A nanobody against a TFIIS-type domain

A tyrosine in a loop, offering both an aromatic face and a hydroxyl group, is the landmark of the site considered here. The target is a TFIIS-type domain-containing protein from a marine sediment metagenome, possibly a single domain of it.

Target sequence: MFEDLVKIKKQGKYIENANPNICPYCNSFSITQYAIRQLSPETYERIAKCGMCNKEWHIIYDRYMISATIVF

Starting nanobody: QVQLQESGGGLVQAGGSLRLSCAASGSIFSSDKMGWYRQAPGKQRELVAVIREGRTKYADSVKGRFTISRDNAKNTVYLQMDSLRPEDTAVYYCNADRFLPDFQSYWGQGTQVTVSS

Predicted starting complex, target first:
């Protein structure tokens, strides 16, 4: 079991089945993603930044990069 | 540089079908994720369907009615839309995401789909 992911979901705000290419704060499409790391055998994490409003958030992808969860 | 061009949108009656195409100019990798998103007036753009390396995912609202497919030889992704409803009315956008070596994301200009009752 990936305990850190369970803890993130318990602590707060997340959006499952997210569109990883749209800023969740301002709906801008000006998104960069970087800093990929593997959190578990089944998940990867990236940091995303909006070029319009400059806010940052995390994206949790499945291993195939098909499903995305935004974590605030 | 990759550019995406959608086509196949238009006006159709409820219960009808449309097939959207998205042609890429430039190099699209077989490992790139491609997909379709849509935006209705006053709503946020939402995922419709994605495909990567033969794996697909659909929004619940279109599952069983829409089919995404991809022809790597033609650098083209398709969205077959059957049993269309007025609620499917939106601008449909093509997207391609490349994850390696660096993240790159490409969007088309959109094509309008209007479903009349």
């Amino acid at each position: 079991m990936f305990e850190d992911l369970v803890k993130i979901k318990k602590q707060g705000k997340y959006i499952e089945n997210a569109n990883p290419n749209i800023c969740p704060y301002c709906n801008s499409f000006s998104i960069t993603q970087y800093a990929i790391r593997q959190l578990s055998p089944e998940t990867y994490e990236r940091i995303a930044k909006c070029g319009m409003c400059n806010k940052e958030w995390h994206i949790i992808y499945d291993r195939y990069m098909i499903s995305a969860t935004i974590v605030f | 540089q990759v550019q995406l061009q959608e086509s196949g949108g238009g006006l159709v009656q409820a219960g009808g079908s449309l097939r959207l195409s998205c042609a890429a100019s430039g190099s699209i990798f077989s490992s790139d994720k491609m997909g379709w998103y849509r935006q209705a007036p006053g709503k946020q753009r939402e995922l419709v369907a994605v495909i990567r390396e033969g794996r697909t995912k659909y929004a619940d609202s279109v599952k069983g009615r829409f089919t995404i497919s991809r022809d790597n030889a033609k650098n083209t992704v398709y969205l077959q839309m059957d049993s269309l409803r007025p609620e499917d009315t939106a601008v449909y956008y093509c997207n391609a995401d490349r994850f390696l070596p660096d993240f790159q994301s490409y969007w088309g200009q959109g094509t309008q789909v209007t479903v009349s009752s």

Every structure and outcome here is computed, and none is confirmed by experiment. Numbering runs sequentially along each chain and follows no antibody scheme. Residues belong to the binder unless assigned to the target. Each candidate is made from the working design, the best one so far.

1. The edit p.Phe99Met replaces an aromatic ring in CDR3. The starting design has no reliable placement on the target, so the contacts of Phe99 are unknown. Provided the edit is present, the binder's hold is predicted to tighten. Met99 rests against target Tyr61 and Met65, and its backbone hydrogen-bonds to target Arg46. A flexible hydrophobic chain probably fits here better than a rigid ring. The edit is kept.

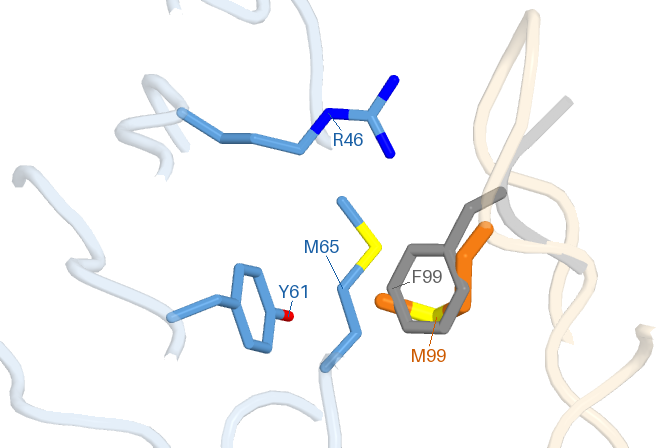
The edit p.Phe99Met, with the old side chain gray, the new one orange, and target Arg46, Tyr61 and Met65 blue. These views use one predicted model apiece and draw its polar contacts as dashes; the text follows the consensus of the predictions, so the two can differ.

2. In CDR3, p.Asp97Asn removes the charge from a residue that hydrogen-bonds to target Asn21. Following this edit, the target is expected to be bound about as well as by the working design. Asn97 retains the bond, which apparently needs no charge. The working design keeps Asp97.

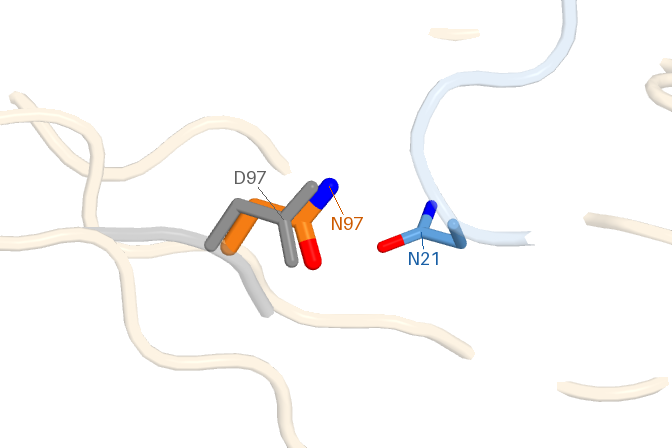
The edit p.Asp97Asn beside target Asn21.

3. This candidate pairs p.Arg55His with p.Lys57Asn in CDR2. Arg55 lies against target Tyr64 and hydrogen-bonds to it, while Lys57 bonds to target Asn17 and touches target Ile66. As modelled, the pair is a gain for binding. His55 keeps the packing without the bond. Asn57 preserves both of the lysine's contacts and adds a hydrogen bond to the backbone of target Ile66, which may suit a short amide. This comparison cannot divide the credit, and both edits are carried forward.

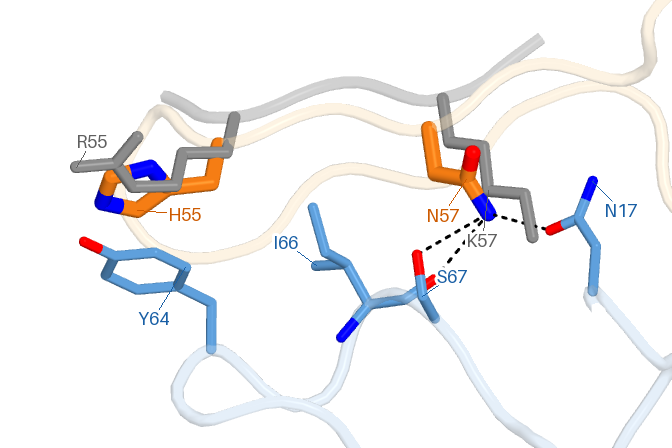
The edits p.Arg55His and p.Lys57Asn with target Asn17, Tyr64, Ile66 and Ser67.

4. The edit p.Arg52Glu reverses a charge in CDR2, where Arg52 hydrogen-bonds to the backbone of target Tyr64. For this edit, binding is expected to fall steeply. The binder no longer finds a dependable position, plausibly because glutamate is shorter and cannot donate a hydrogen bond to a backbone carbonyl. Arg52 stays.

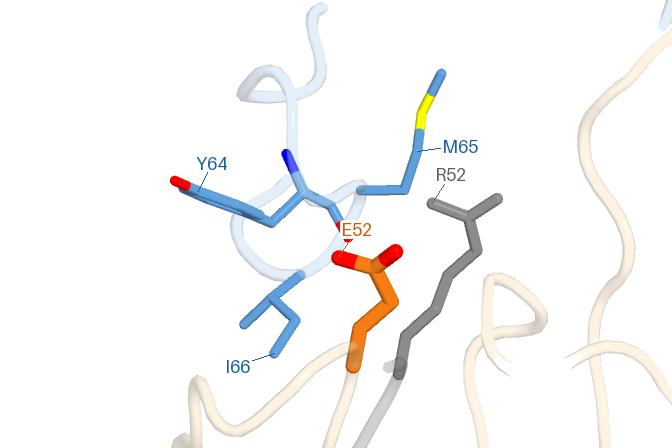
The edit p.Arg52Glu with target Tyr64, Met65 and Ile66.

5. Here p.Arg52Tyr accompanies p.Phe103Glu. Arg52 bonds to the backbone of target Tyr64, and Phe103, in CDR3, leans on target Gln33. When both are introduced into the working design, predicted binding is greatly weakened. Tyr52 lies along target Tyr64, Met65 and Ile66, while Glu103 only grazes target Thr32 and Gln33. Elsewhere, Tyr37 and Asp97 gain hydrogen bonds to target Asn19 and Gln33 respectively, and His55 reaches target Ile66. However, Lys33 leaves that isoleucine and Asn57 loses both its hydrogen bonds. The new contacts seem a poor exchange for the old, and neither edit is kept.

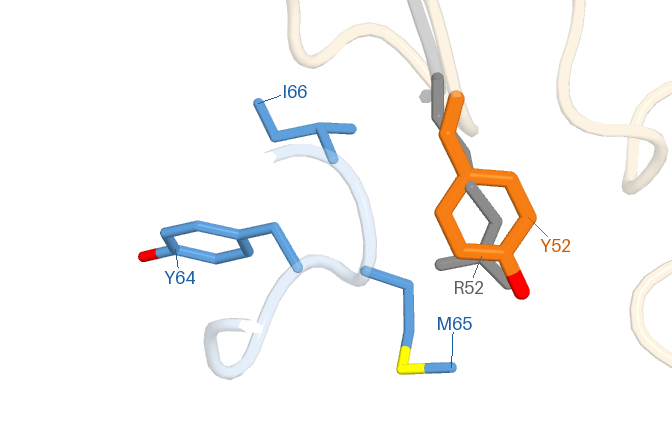
The edit p.Arg52Tyr with target Tyr64, Met65 and Ile66.

6. On its own, p.Phe103Glu replaces the ring that rests on target Gln33. When it is applied, modelled contact with the target should weaken sharply. No credible arrangement of the complex emerges, so this edit suffices for a large loss even with Arg52 intact. A carboxylate is probably a poor substitute for a broad nonpolar face. Phe103 is retained.

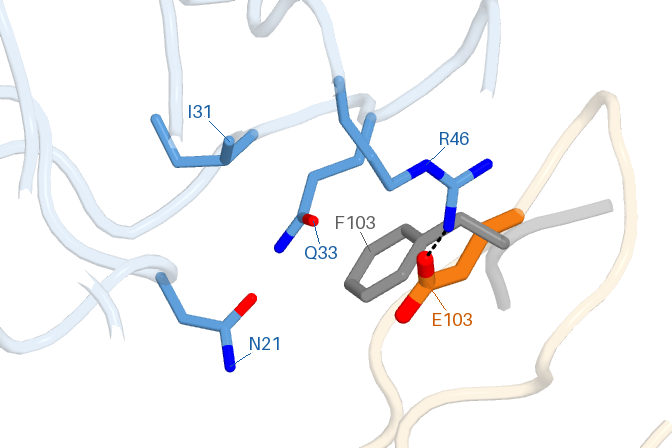
The edit p.Phe103Glu with target Asn21, Ile31, Gln33 and Arg46.

7. The edits p.Asp102Asn and p.Phe103Ile alter neighbours in CDR3, where Asp102 brushes target Arg46 and Phe103 meets target Gln33. Provided both are present, the binder's hold is predicted to loosen greatly. Its placement becomes uncertain. Hydrophobicity alone may be insufficient at position 103, although the lost charge at 102 could also matter. Both edits are dropped.

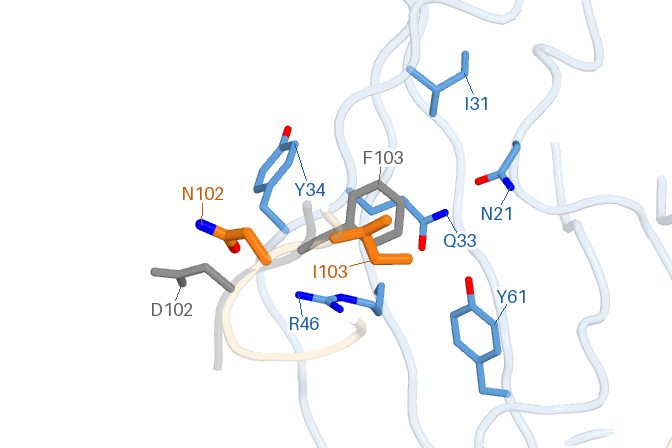
The edits p.Asp102Asn and p.Phe103Ile with target Asn21, Ile31, Gln33, Tyr34, Arg46 and Tyr61.

8. The edit p.His55Arg restores the original CDR2 residue where histidine lies against target Tyr64. Following this edit, the target is expected to be bound less well than by the working design. Arg55 still touches the tyrosine but does not recover its earlier hydrogen bond. With Asn57 present, histidine thus makes its own contribution, perhaps because a compact ring packs with less loss of freedom than a long chain. His55 stays.

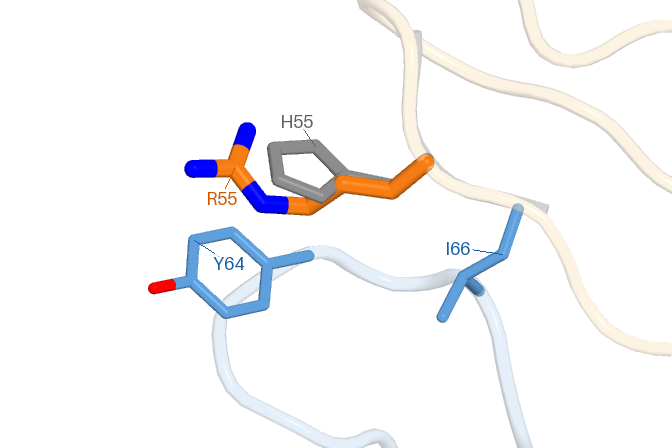
The edit p.His55Arg with target Tyr64 and Ile66.

9. This candidate combines p.Asp97Pro and p.Phe103Arg, at the CDR3 residues that bond to target Asn21 and rest on target Gln33, respectively. As predicted, the pair is a heavy loss for binding. The complex is too uncertain for contacts to be read. Proline removes a polar group and constrains the loop, while arginine puts charge in place of a ring, and either could be responsible. Neither is adopted.

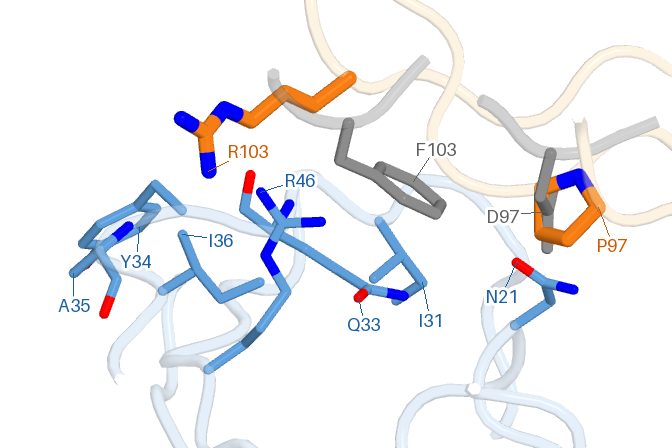
The edits p.Asp97Pro and p.Phe103Arg, laid onto the earlier design's pose, with target residues including Asn21, Ile31, Gln33 and Arg46.

10. The edits p.Tyr58Lys in CDR2 and p.Asp102Pro in CDR3 change residues that only skim target Asn17 and Arg46, respectively. For this pair, binding is expected to fall a long way. Neither new residue keeps a consistent contact. Phe103 gains packing against target Tyr34 and Arg46, but Lys33 parts from target Ile66 and Asn57 loses both hydrogen bonds. Peripheral edits can apparently shift the wider interface, though their separate effects are unknown. The working design is unchanged.

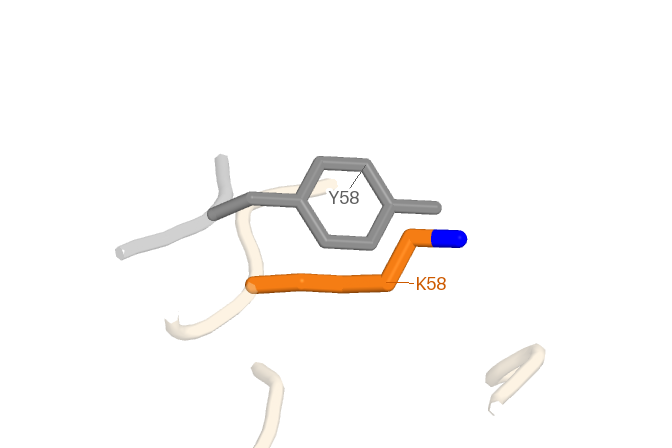
The edit p.Tyr58Lys, with no target residue near enough to be drawn.

11. In CDR3, p.Asp97Asn is joined by p.Leu100Gly. Asp97 bonds to target Asn21, and Leu100 touches target Met65. When these edits are introduced into the working design, predicted binding is improved. Asn97 keeps its bond, and the backbone of Gly100 hydrogen-bonds to target Arg46. Ser105 also gains a bond to target Asn21, and framework Trp107 settles against target Phe29. Glycine may let the loop adopt a better-fitting shape, an idea consistent with the neutral result of candidate 2, but it is never tested alone. Both edits are carried forward.

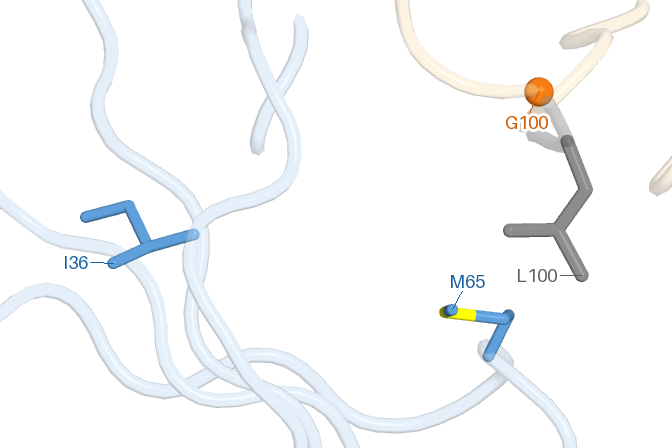
The edit p.Leu100Gly with target Ile36 and Met65.

12. The edits p.Arg52Thr and p.Asn57Ser shorten two CDR2 side chains. Arg52 bonds to the backbone of target Tyr64, while Asn57 bonds to target Asn17 and engages target Ile66 by packing and a bond to its backbone. When both are applied, modelled contact should weaken severely. The binder has no trustworthy position, possibly because the small hydroxyl side chains cannot span the same distances. Both edits are discarded.

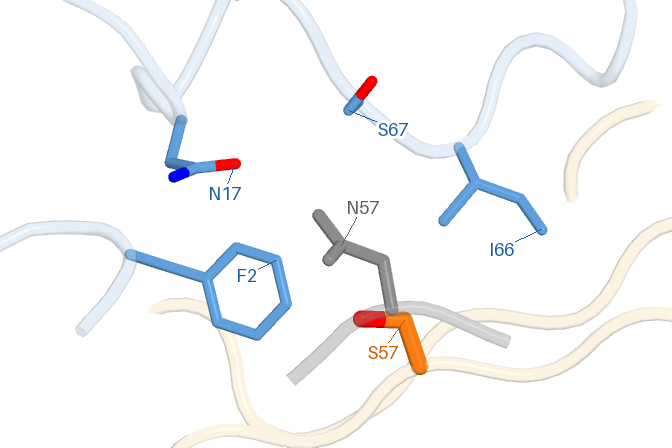
The edit p.Asn57Ser with target Phe2, Asn17, Ile66 and Ser67.

13. This candidate carries p.Asn95Tyr and p.Pro101Asn in CDR3. Asn95 scarcely reaches target Asn21, and Pro101 shares a backbone-to-backbone hydrogen bond with target Ala35. Provided both edits are present, the hold is predicted to loosen drastically. No well-defined complex remains to explain why, although added bulk at 95 and lost rigidity at 101 are both plausible causes. Neither edit is kept.

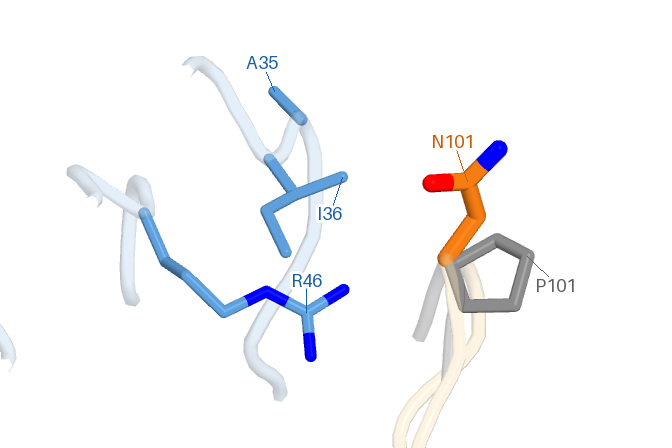
The edit p.Pro101Asn with target Ala35, Ile36 and Arg46.

14. The single edit p.Arg52Ser shortens the CDR2 side chain that reaches the backbone of target Tyr64. Following it, the target is expected to be bound far less well than by the working design. The binder cannot be placed with confidence. Serine can donate a hydrogen bond, so arginine's reach or charge probably matters too. Arg52 remains.

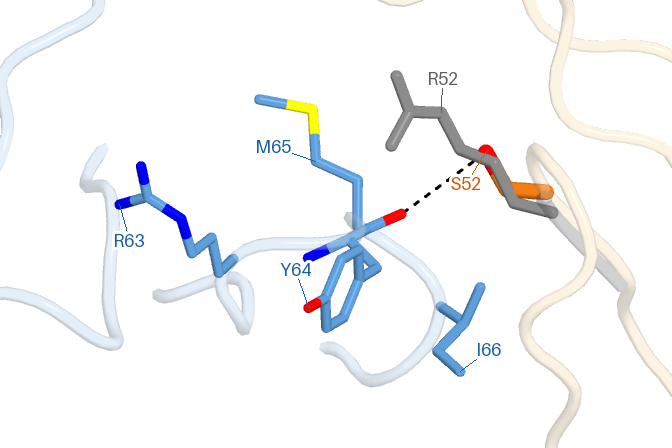
The edit p.Arg52Ser with target Arg63, Tyr64, Met65 and Ile66.

15. Now alone, p.Arg52Tyr puts a ring in place of the arginine bonded to the backbone of target Tyr64. In the computed comparison, it is a loss for binding. Tyr52 rests on target Met65 without making that bond, and Lys33 loses touch with target Ile66. The loss is milder than with serine or glutamate, suggesting that packing compensates in part. The edit is set aside.

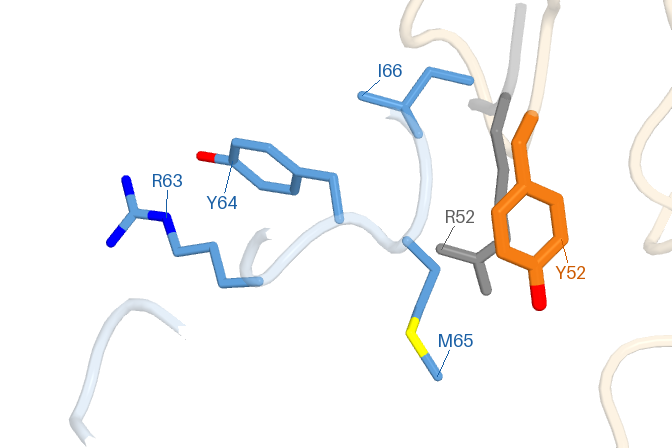
The edit p.Arg52Tyr with target Arg63, Tyr64, Met65 and Ile66.

16. The edit p.Phe103Trp enlarges the CDR3 ring that lies on target Gln33. For this edit, binding is expected to rise. Trp103 keeps that contact and extends over target Asn21 and Ile31. The patch seems to suit a broad aromatic face, which glutamate, isoleucine and arginine all lack. The edit is kept.

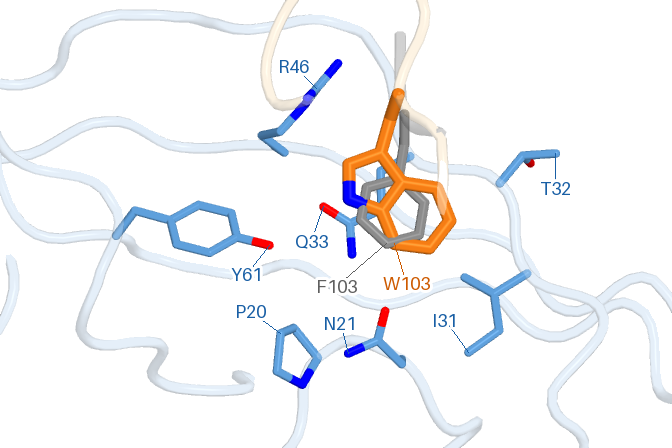
The edit p.Phe103Trp with target residues including Asn21, Ile31 and Gln33.

Candidate 16 is the best design overall, with a confidently modelled interface and far better predicted binding than the start. It carries p.Arg55His, p.Lys57Asn, p.Asp97Asn, p.Phe99Met, p.Leu100Gly and p.Phe103Trp.

Final sequence: QVQLQESGGGLVQAGGSLRLSCAASGSIFSSDKMGWYRQAPGKQRELVAVIREGHTNYADSVKGRFTISRDNAKNTVYLQMDSLRPEDTAVYYCNANRMGPDWQSYWGQGTQVTVSS

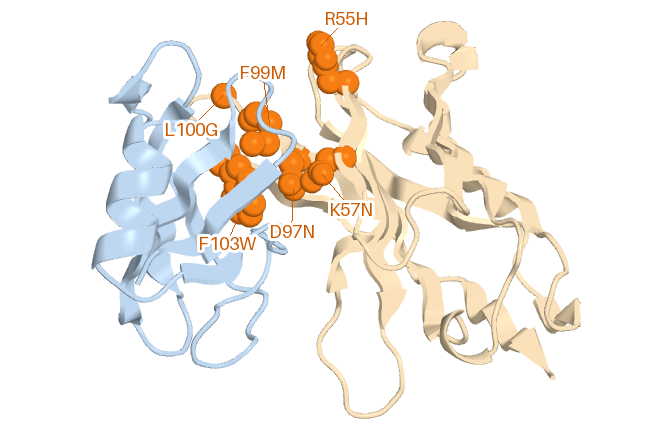
The whole final complex, with the target pale blue, the binder pale orange and side chains that differ from the start as orange spheres.

At the target loop from Tyr64 to Ile66, the predictions favor hydrogen bonds to the backbone with packing alongside. This means a long donor, arginine, at binder position 52, a compact histidine ring at 55 and a short amide at 57, supported by Lys33. In CDR3 they favor flexible, hydrophobic methionine at 99 and a large aromatic at 103. Position 97 accepts aspartate or asparagine as a partner for target Asn21. Glycine at 100 is favored together with Asn97, in a loop whose backbone from 99 to 101 bonds to target Arg46. Framework residues complete the surface, including Gln44 at target Asn27 and Trp107 at target Phe29.

The predictions disfavor every replacement tried for Arg52, arginine at 55 and glutamate at 103. Other nonaromatic residues at 103, proline at 97 or 102, and changes to Tyr58, Asn95 or Pro101 also call for caution, though that evidence comes only from paired edits.